The target is an HMA domain-containing protein from a Dehalococcoidia bacterium.

Target sequence: MTMQLVERADTVRVTAGPFRTFSQIAEFQTTVARLQGVSSARIQSAQRGVLVLDVDYDGLVPLHVRLRELRDARWTQVQAAEDAVEIAVA

Starting nanobody, numbered sequentially along the chain: QVQLQESGGGLVQAGGSLRLSCAASGRTSDIFQMGWYRQAPGKERELVATISGGGRTSYADSVRGRFTIARDNAKNTVYLQMNSLNPEDTAVYYCNALLADYAEFSILNYWGQGTQVTVSS

Predicted structure:
Amino acid sequence: MTMQLVERADTVRVTAGPFRTFSQIAEFQTTVARLQGVSSARIQSAQRGVLVLDVDYDGLVPLHVRLRELRDARWTQVQAAEDAVEIAVA
Amino acid sequence: QVQLQESGGGLVQAGGSLRLSCAASGRTSDIFQMGWYRQAPGKERELVATISGGGRTSYADSVRGRFTIARDNAKNTVYLQMNSLNPEDTAVYYCNALLADYAEFSILNYWGQGTQVTVSS
Repeated sequence: MTMQLVERADTVRVTAGPFRTFSQIAEFQTTVARLQGVSSARIQSAQRGVLVLDVDYDGLVPLHVRLRELRDARWTQVQAAEDAVEIAVA
Repeated sequence: QVQLQESGGGLVQAGGSLRLSCAASGRTSDIFQMGWYRQAPGKERELVATISGGGRTSYADSVRGRFTIARDNAKNTVYLQMNSLNPEDTAVYYCNALLADYAEFSILNYWGQGTQVTVSS
């Protein structure tokens, strides 16, 4: 049982946007920080409303799956690659 | 530019309390979030608490119920009240400020120099 479930899941880079307000960015960060398995959600940058957030995550379910479960009408797409997640916001 | 100055760190026995302060100076009117992070030896820096300009707070699960973040707008100062401390809270605590750049719709990220908190058993 040496599956990759816990191997390198310490930091996932989440790129999300474009957001329309700084309040939306703060709300997104807080929502991610409260997810089970998340110990930290740090804003690395934001440019033209596109947020880059580094998320320390050690849950068994991939982070993008958790994010899709929180999906609301503002999130049009959630895509994942290796240790990165991209979220399009309408 | 924003400068952040932490104070209030030190040595405290388990079960004790400590209050950290972070004074912000410079371009403080555009700060939309402040927070505290901590880094123990050999670990990644982790979020402890945040407070928005509107007063909304958020806490890491490991500190919820024991730590309280508060803001004094008149002094441009954010506080972290830490109660029921245990040795696992030992870390360098860093103040963070996020500034809104409305012209570019961008965030400017500022950090303090850190203050050591040591909890002895």

All structures and changes in binding described here are computational predictions, unconfirmed by measurement.

What does F32R/S58T/S106R do to the nanobody, whose F32 grazes target F22, S106 rests against target Q47, and S58 has no steady contact?

The mutant is predicted to destabilize the complex, so the starting design remains the parent, the best design so far. No reliable binding pose emerges. Two new positive charges may be hard to accommodate, but no single replacement can be blamed.

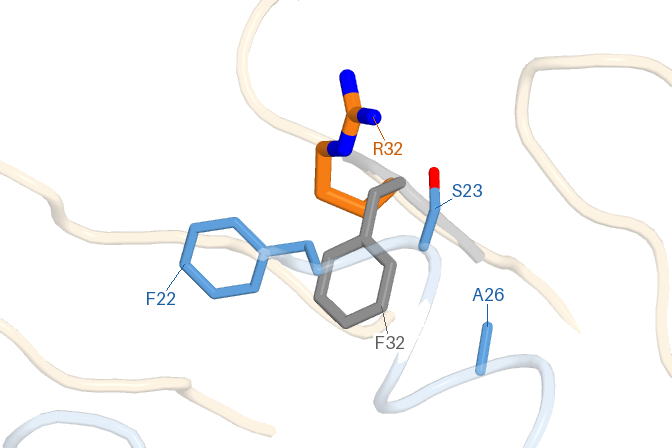
F32R near target F22, S23 and A26, with the old side chain gray, the new one orange and target residues blue. Each close-up shows one of several predicted models, with close polar atoms joined by dashes; the description keeps to bonds found in a majority of the models.

What about S106M alone, at the CDR3 serine that touches target Q47?

This is expected to be a weaker binder and is dropped. Its placement on the target is uncertain; a long side chain may fit poorly where the small serine sits.

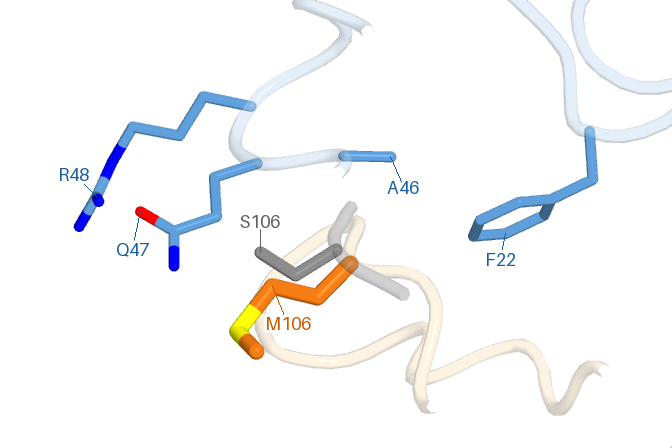
S106M with target F22, A46, Q47 and R48.

How does I107W fare, given that I107 contacts target F22, I43 and A46 and shares a backbone hydrogen bond with A46?

It is inferior by the score and is set aside. The mutant has no dependable pose, probably because tryptophan is too bulky for this hydrophobic patch.

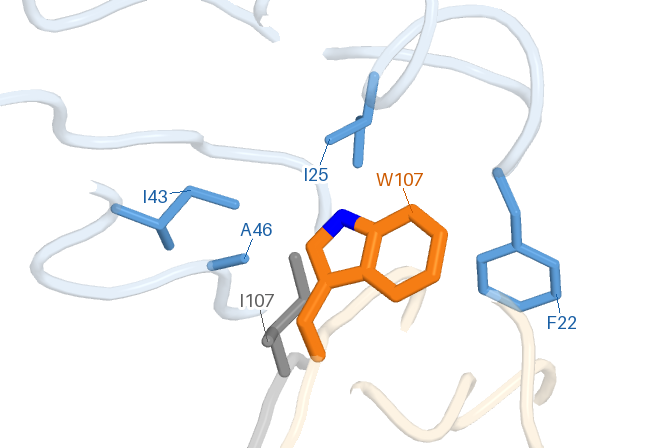
I107W among target F22, I25, I43 and A46.

What happens when F32I replaces the CDR1 ring that lightly touches target F22?

The replacement is predicted to be helpful, and the mutant becomes the parent. I32 makes no steady contact, but the pose shifts, and binder S106 trades its contact with target Q47 for a hydrogen bond to the backbone of target R48. The benefit may come from this repositioning.

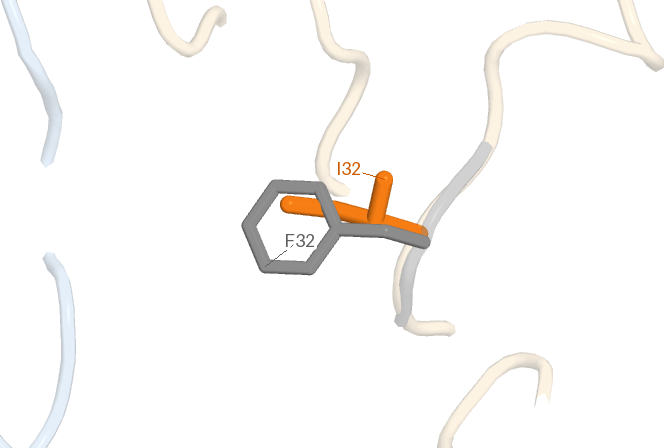
F32I, with no target residue close enough to be drawn.

Binder F105 lies against target F19, R20, T21, F22, I25, R48 and G49, with backbone hydrogen bonds to the last two. What does F105W do?

It is predicted to destabilize the complex greatly, and F105 stays. No trustworthy pose is found, suggesting that this closely surrounded site lacks room for a larger ring system.

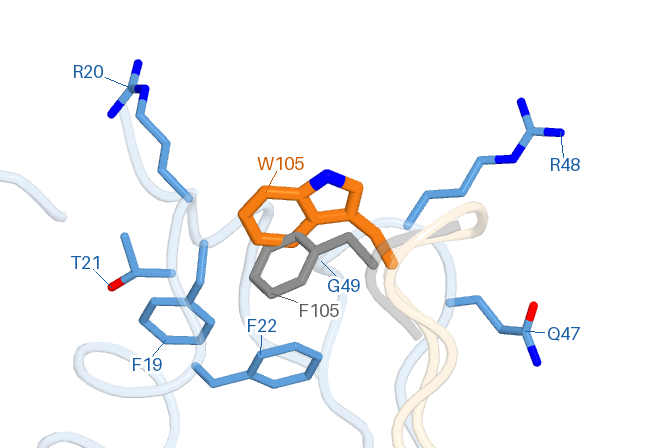
F105W with target F19, R20, T21, F22, R48 and G49.

And L98Y/I107V/L108Y, where L98 touches target I43, I107 meets target F22, I25, I43 and A46, and L108 skims target Q47?

This mutant is far inferior by the score and is discarded. It cannot be placed with confidence. The tyrosines may crowd the interface, or valine may underfill its site, but these effects cannot be separated.

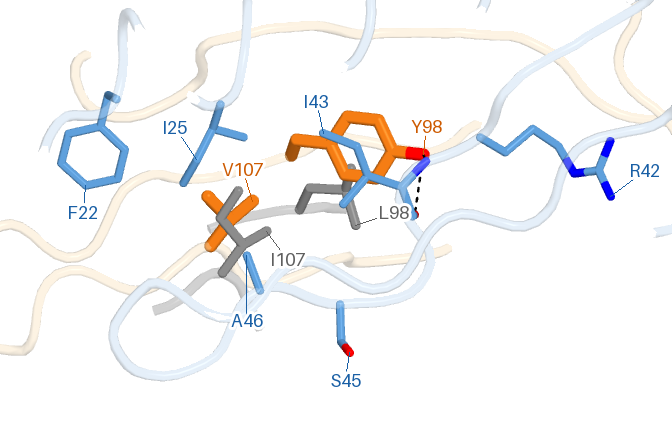
I107V and L98Y near target F22, I25, R42, I43 and A46.

What comes of I32F/G53S/R56S, at positions with no steady target contact?

The combination is predicted to be harmful, leaving the parent unchanged. Its pose is unresolved. Undoing F32I could account for the loss, although either CDR2 replacement may contribute.

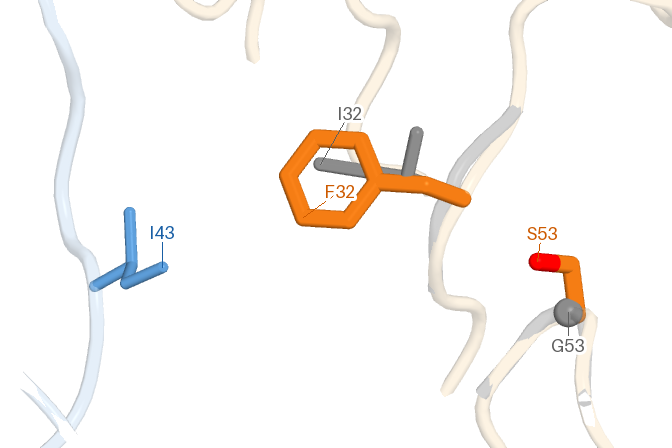
I32F and G53S, shown with target I43.

How does S58T/A100P/F105D compare, when S58 has no steady contact, A100 touches target F22, and F105 sits between target F22 and R48?

A much weaker binder is expected, so none of these is kept. No convincing pose remains. Aspartate would put a charge in a partly hydrophobic site, and proline could distort CDR3, though neither is tested alone.

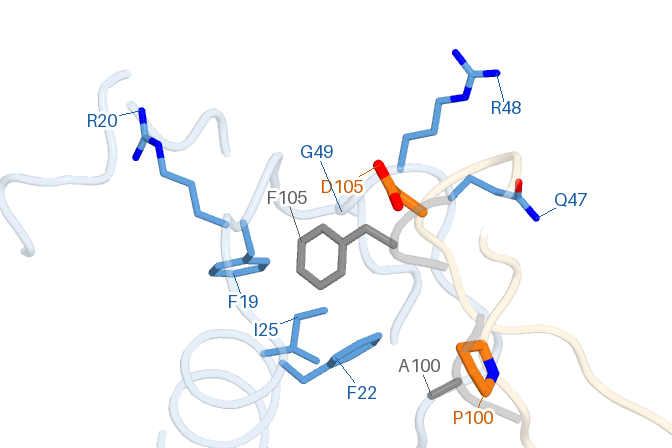
F105D and A100P near target F19, F22, I25, R48 and G49.

What does F105M do at that same site, where the ring reaches target F19 through F22, I25, R48 and G49?

It is predicted to stabilize the complex and is carried forward. M105 keeps the backbone hydrogen bonds and most neighbors but loses target F19 and I25, while binder E104 loses a salt bridge to target R48. These losses do not explain the gain; perhaps flexible methionine fits more easily than a rigid ring while remaining hydrophobic.

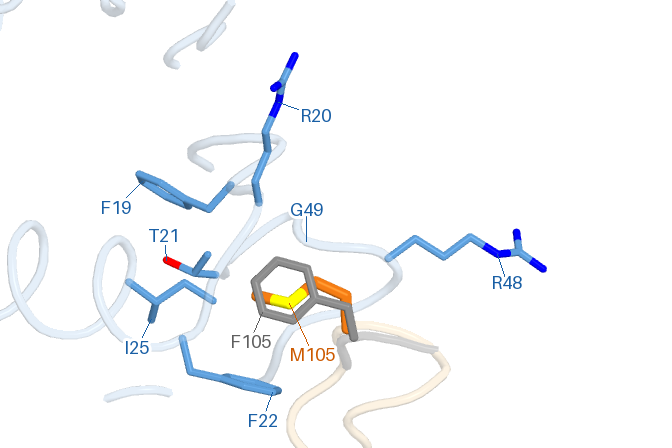
F105M among target F19, R20, T21, F22, I25, R48 and G49.

What about A100R, at the small CDR3 residue resting on target F22?

The mutant is far superior by the score and becomes the parent. R100 still touches F22, and binder I107 gains target S45. Binder Y37 loses contact with target R42, and binder N109 loses a hydrogen bond to the backbone of target I43. Arginine can lie favorably against an aromatic ring, which may help here, though the contacts do not establish why the gain is so large.

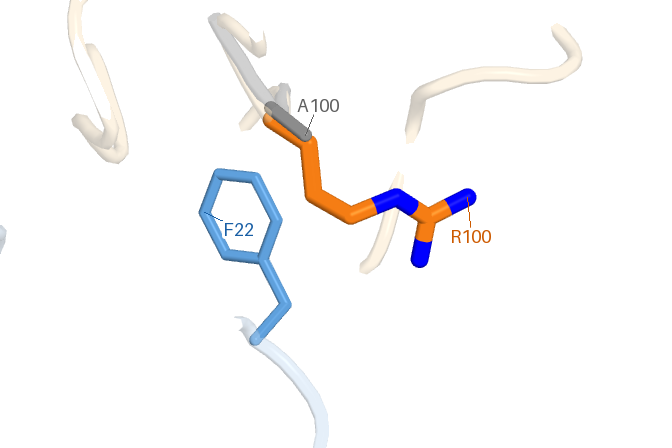
A100R beside target F22.

Binder L98 leans against target I43. How does L98I fare?

It is predicted to be very harmful, and leucine is retained. The mutant has no well-defined pose. Since the residues are the same size, isoleucine's branching next to the backbone may be the difficulty.

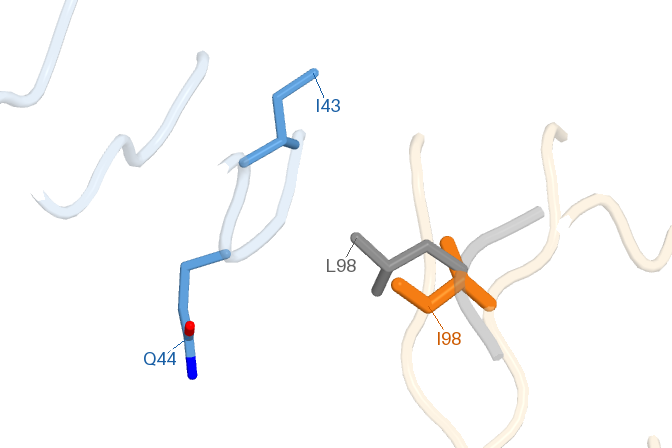
L98I with target I43 and Q44.

What follows from D101L, at an aspartate that only brushes target F22?

This is expected to be a much weaker binder and is dropped. L101 makes similarly faint contact, while binder L98 loses target I43. Aspartate may help maintain the shape of CDR3.

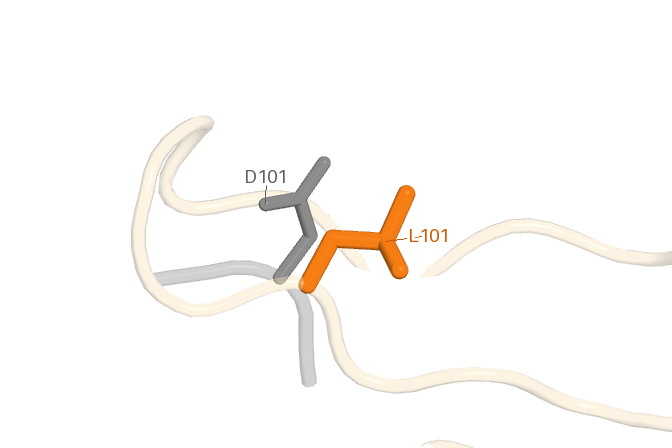
D101L, with no target residue near enough to be drawn.

What does I32F/R56Y/I107L do, when I32 grazes target I43, R56 has no steady contact, and I107 touches target F22, I25, I43, S45 and A46?

Together they are predicted to stabilize the complex, and all are carried forward. F32 now nestles against target F22, I25, A26 and I43. Y56 meets target Q29 and A33 and hydrogen-bonds to the backbone of target A41. L107 keeps target F22, I43 and A46, including the backbone bond. The added packing may outweigh drawbacks such as binder D61 approaching the like-charged target D56, but this mutant alone cannot apportion credit.

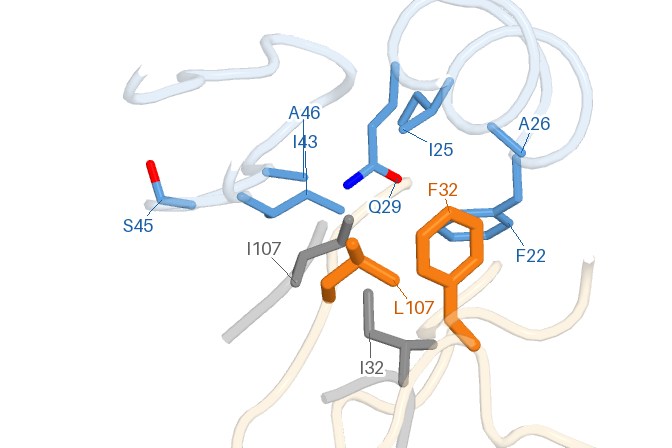
I107L and I32F among target F22, I25, A26, Q29, I43 and A46.

And R100F, at the arginine lying against target F22?

It is far inferior by the score, so R100 stays. F100 still touches F22, but binder F32 loses target F22 and I25. A rigid ring here may disturb neighboring packing that flexible arginine allows.

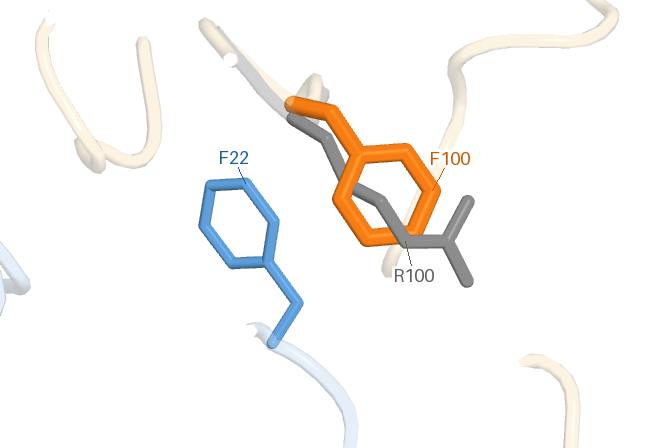
R100F beside target F22.

Binder L107 contacts target F22, I43 and A46. What happens with the reversal L107I?

It is predicted to destabilize the complex greatly and is not kept. I107 regains target I25 and S45, and binder N109 hydrogen-bonds to the backbone of target Q44, but the pose shifts and binder F32 loses target F22, I25 and A26. This isolates leucine's value in this parent, where it probably permits a pose that seats F32.

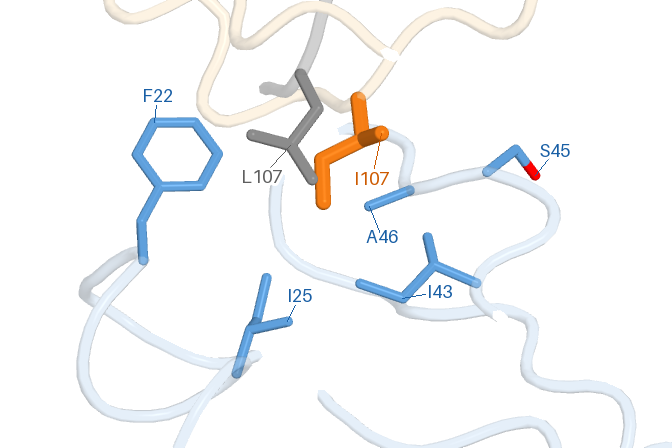
L107I with target F22, I25, I43, S45 and A46.

How does L107E fare in that same patch of target F22, I43 and A46?

The replacement is predicted to be very harmful, and the parent stands. No reliable pose is found, plausibly because burying a charge among hydrophobic side chains is costly.

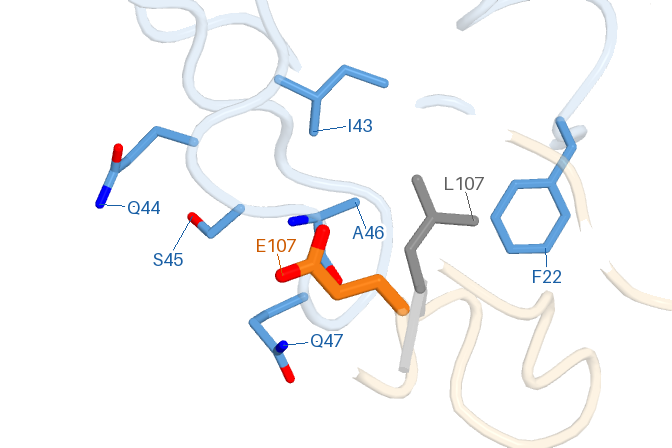
L107E with target F22, I43, Q44, S45, A46 and Q47.

Which design is best overall?

It carries R56Y/A100R/F105M/I107L, with the original F32 restored. Its interface is confidently modelled, and it is expected to be a much stronger binder than the start.

Its sequence is: QVQLQESGGGLVQAGGSLRLSCAASGRTSDIFQMGWYRQAPGKERELVATISGGGYTSYADSVRGRFTIARDNAKNTVYLQMNSLNPEDTAVYYCNALLRDYAEMSLLNYWGQGTQVTVSS

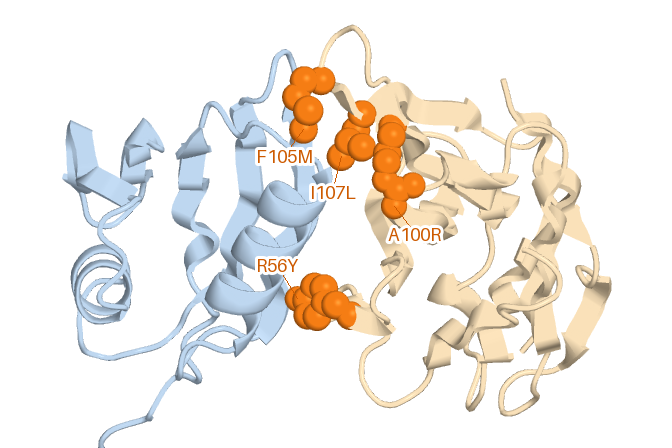
The final complex, with the target pale blue, the binder pale orange and side chains that differ from the start as orange spheres.

What does this target want from a binder?

The predictions favor covering target F22 and I43 while CDR3 residues 104 to 107 hydrogen-bond to the backbone of target A46, R48 and G49. In the binder, they prefer flexible, hydrophobic methionine at 105, leucine over isoleucine at 98 and 107, arginine at 100, and the small polar S106 and D101. Binder Y102 on target F22 and the salt bridge from binder E104 to target R48 also appear in the final model, though neither position is varied.

Aromatic residues at binder positions 32 and 56 extend the interface along the target helix from F22 to A33. They are favored in combination with L107, and the value of F32 appears to depend on the pose.

The predictions disfavor tryptophan at binder position 105 or 107, glutamate at 107, methionine at 106, phenylalanine at 100 and leucine at 101. Extra contacts at one position are a poor guide when they come at the expense of a neighbor's fit.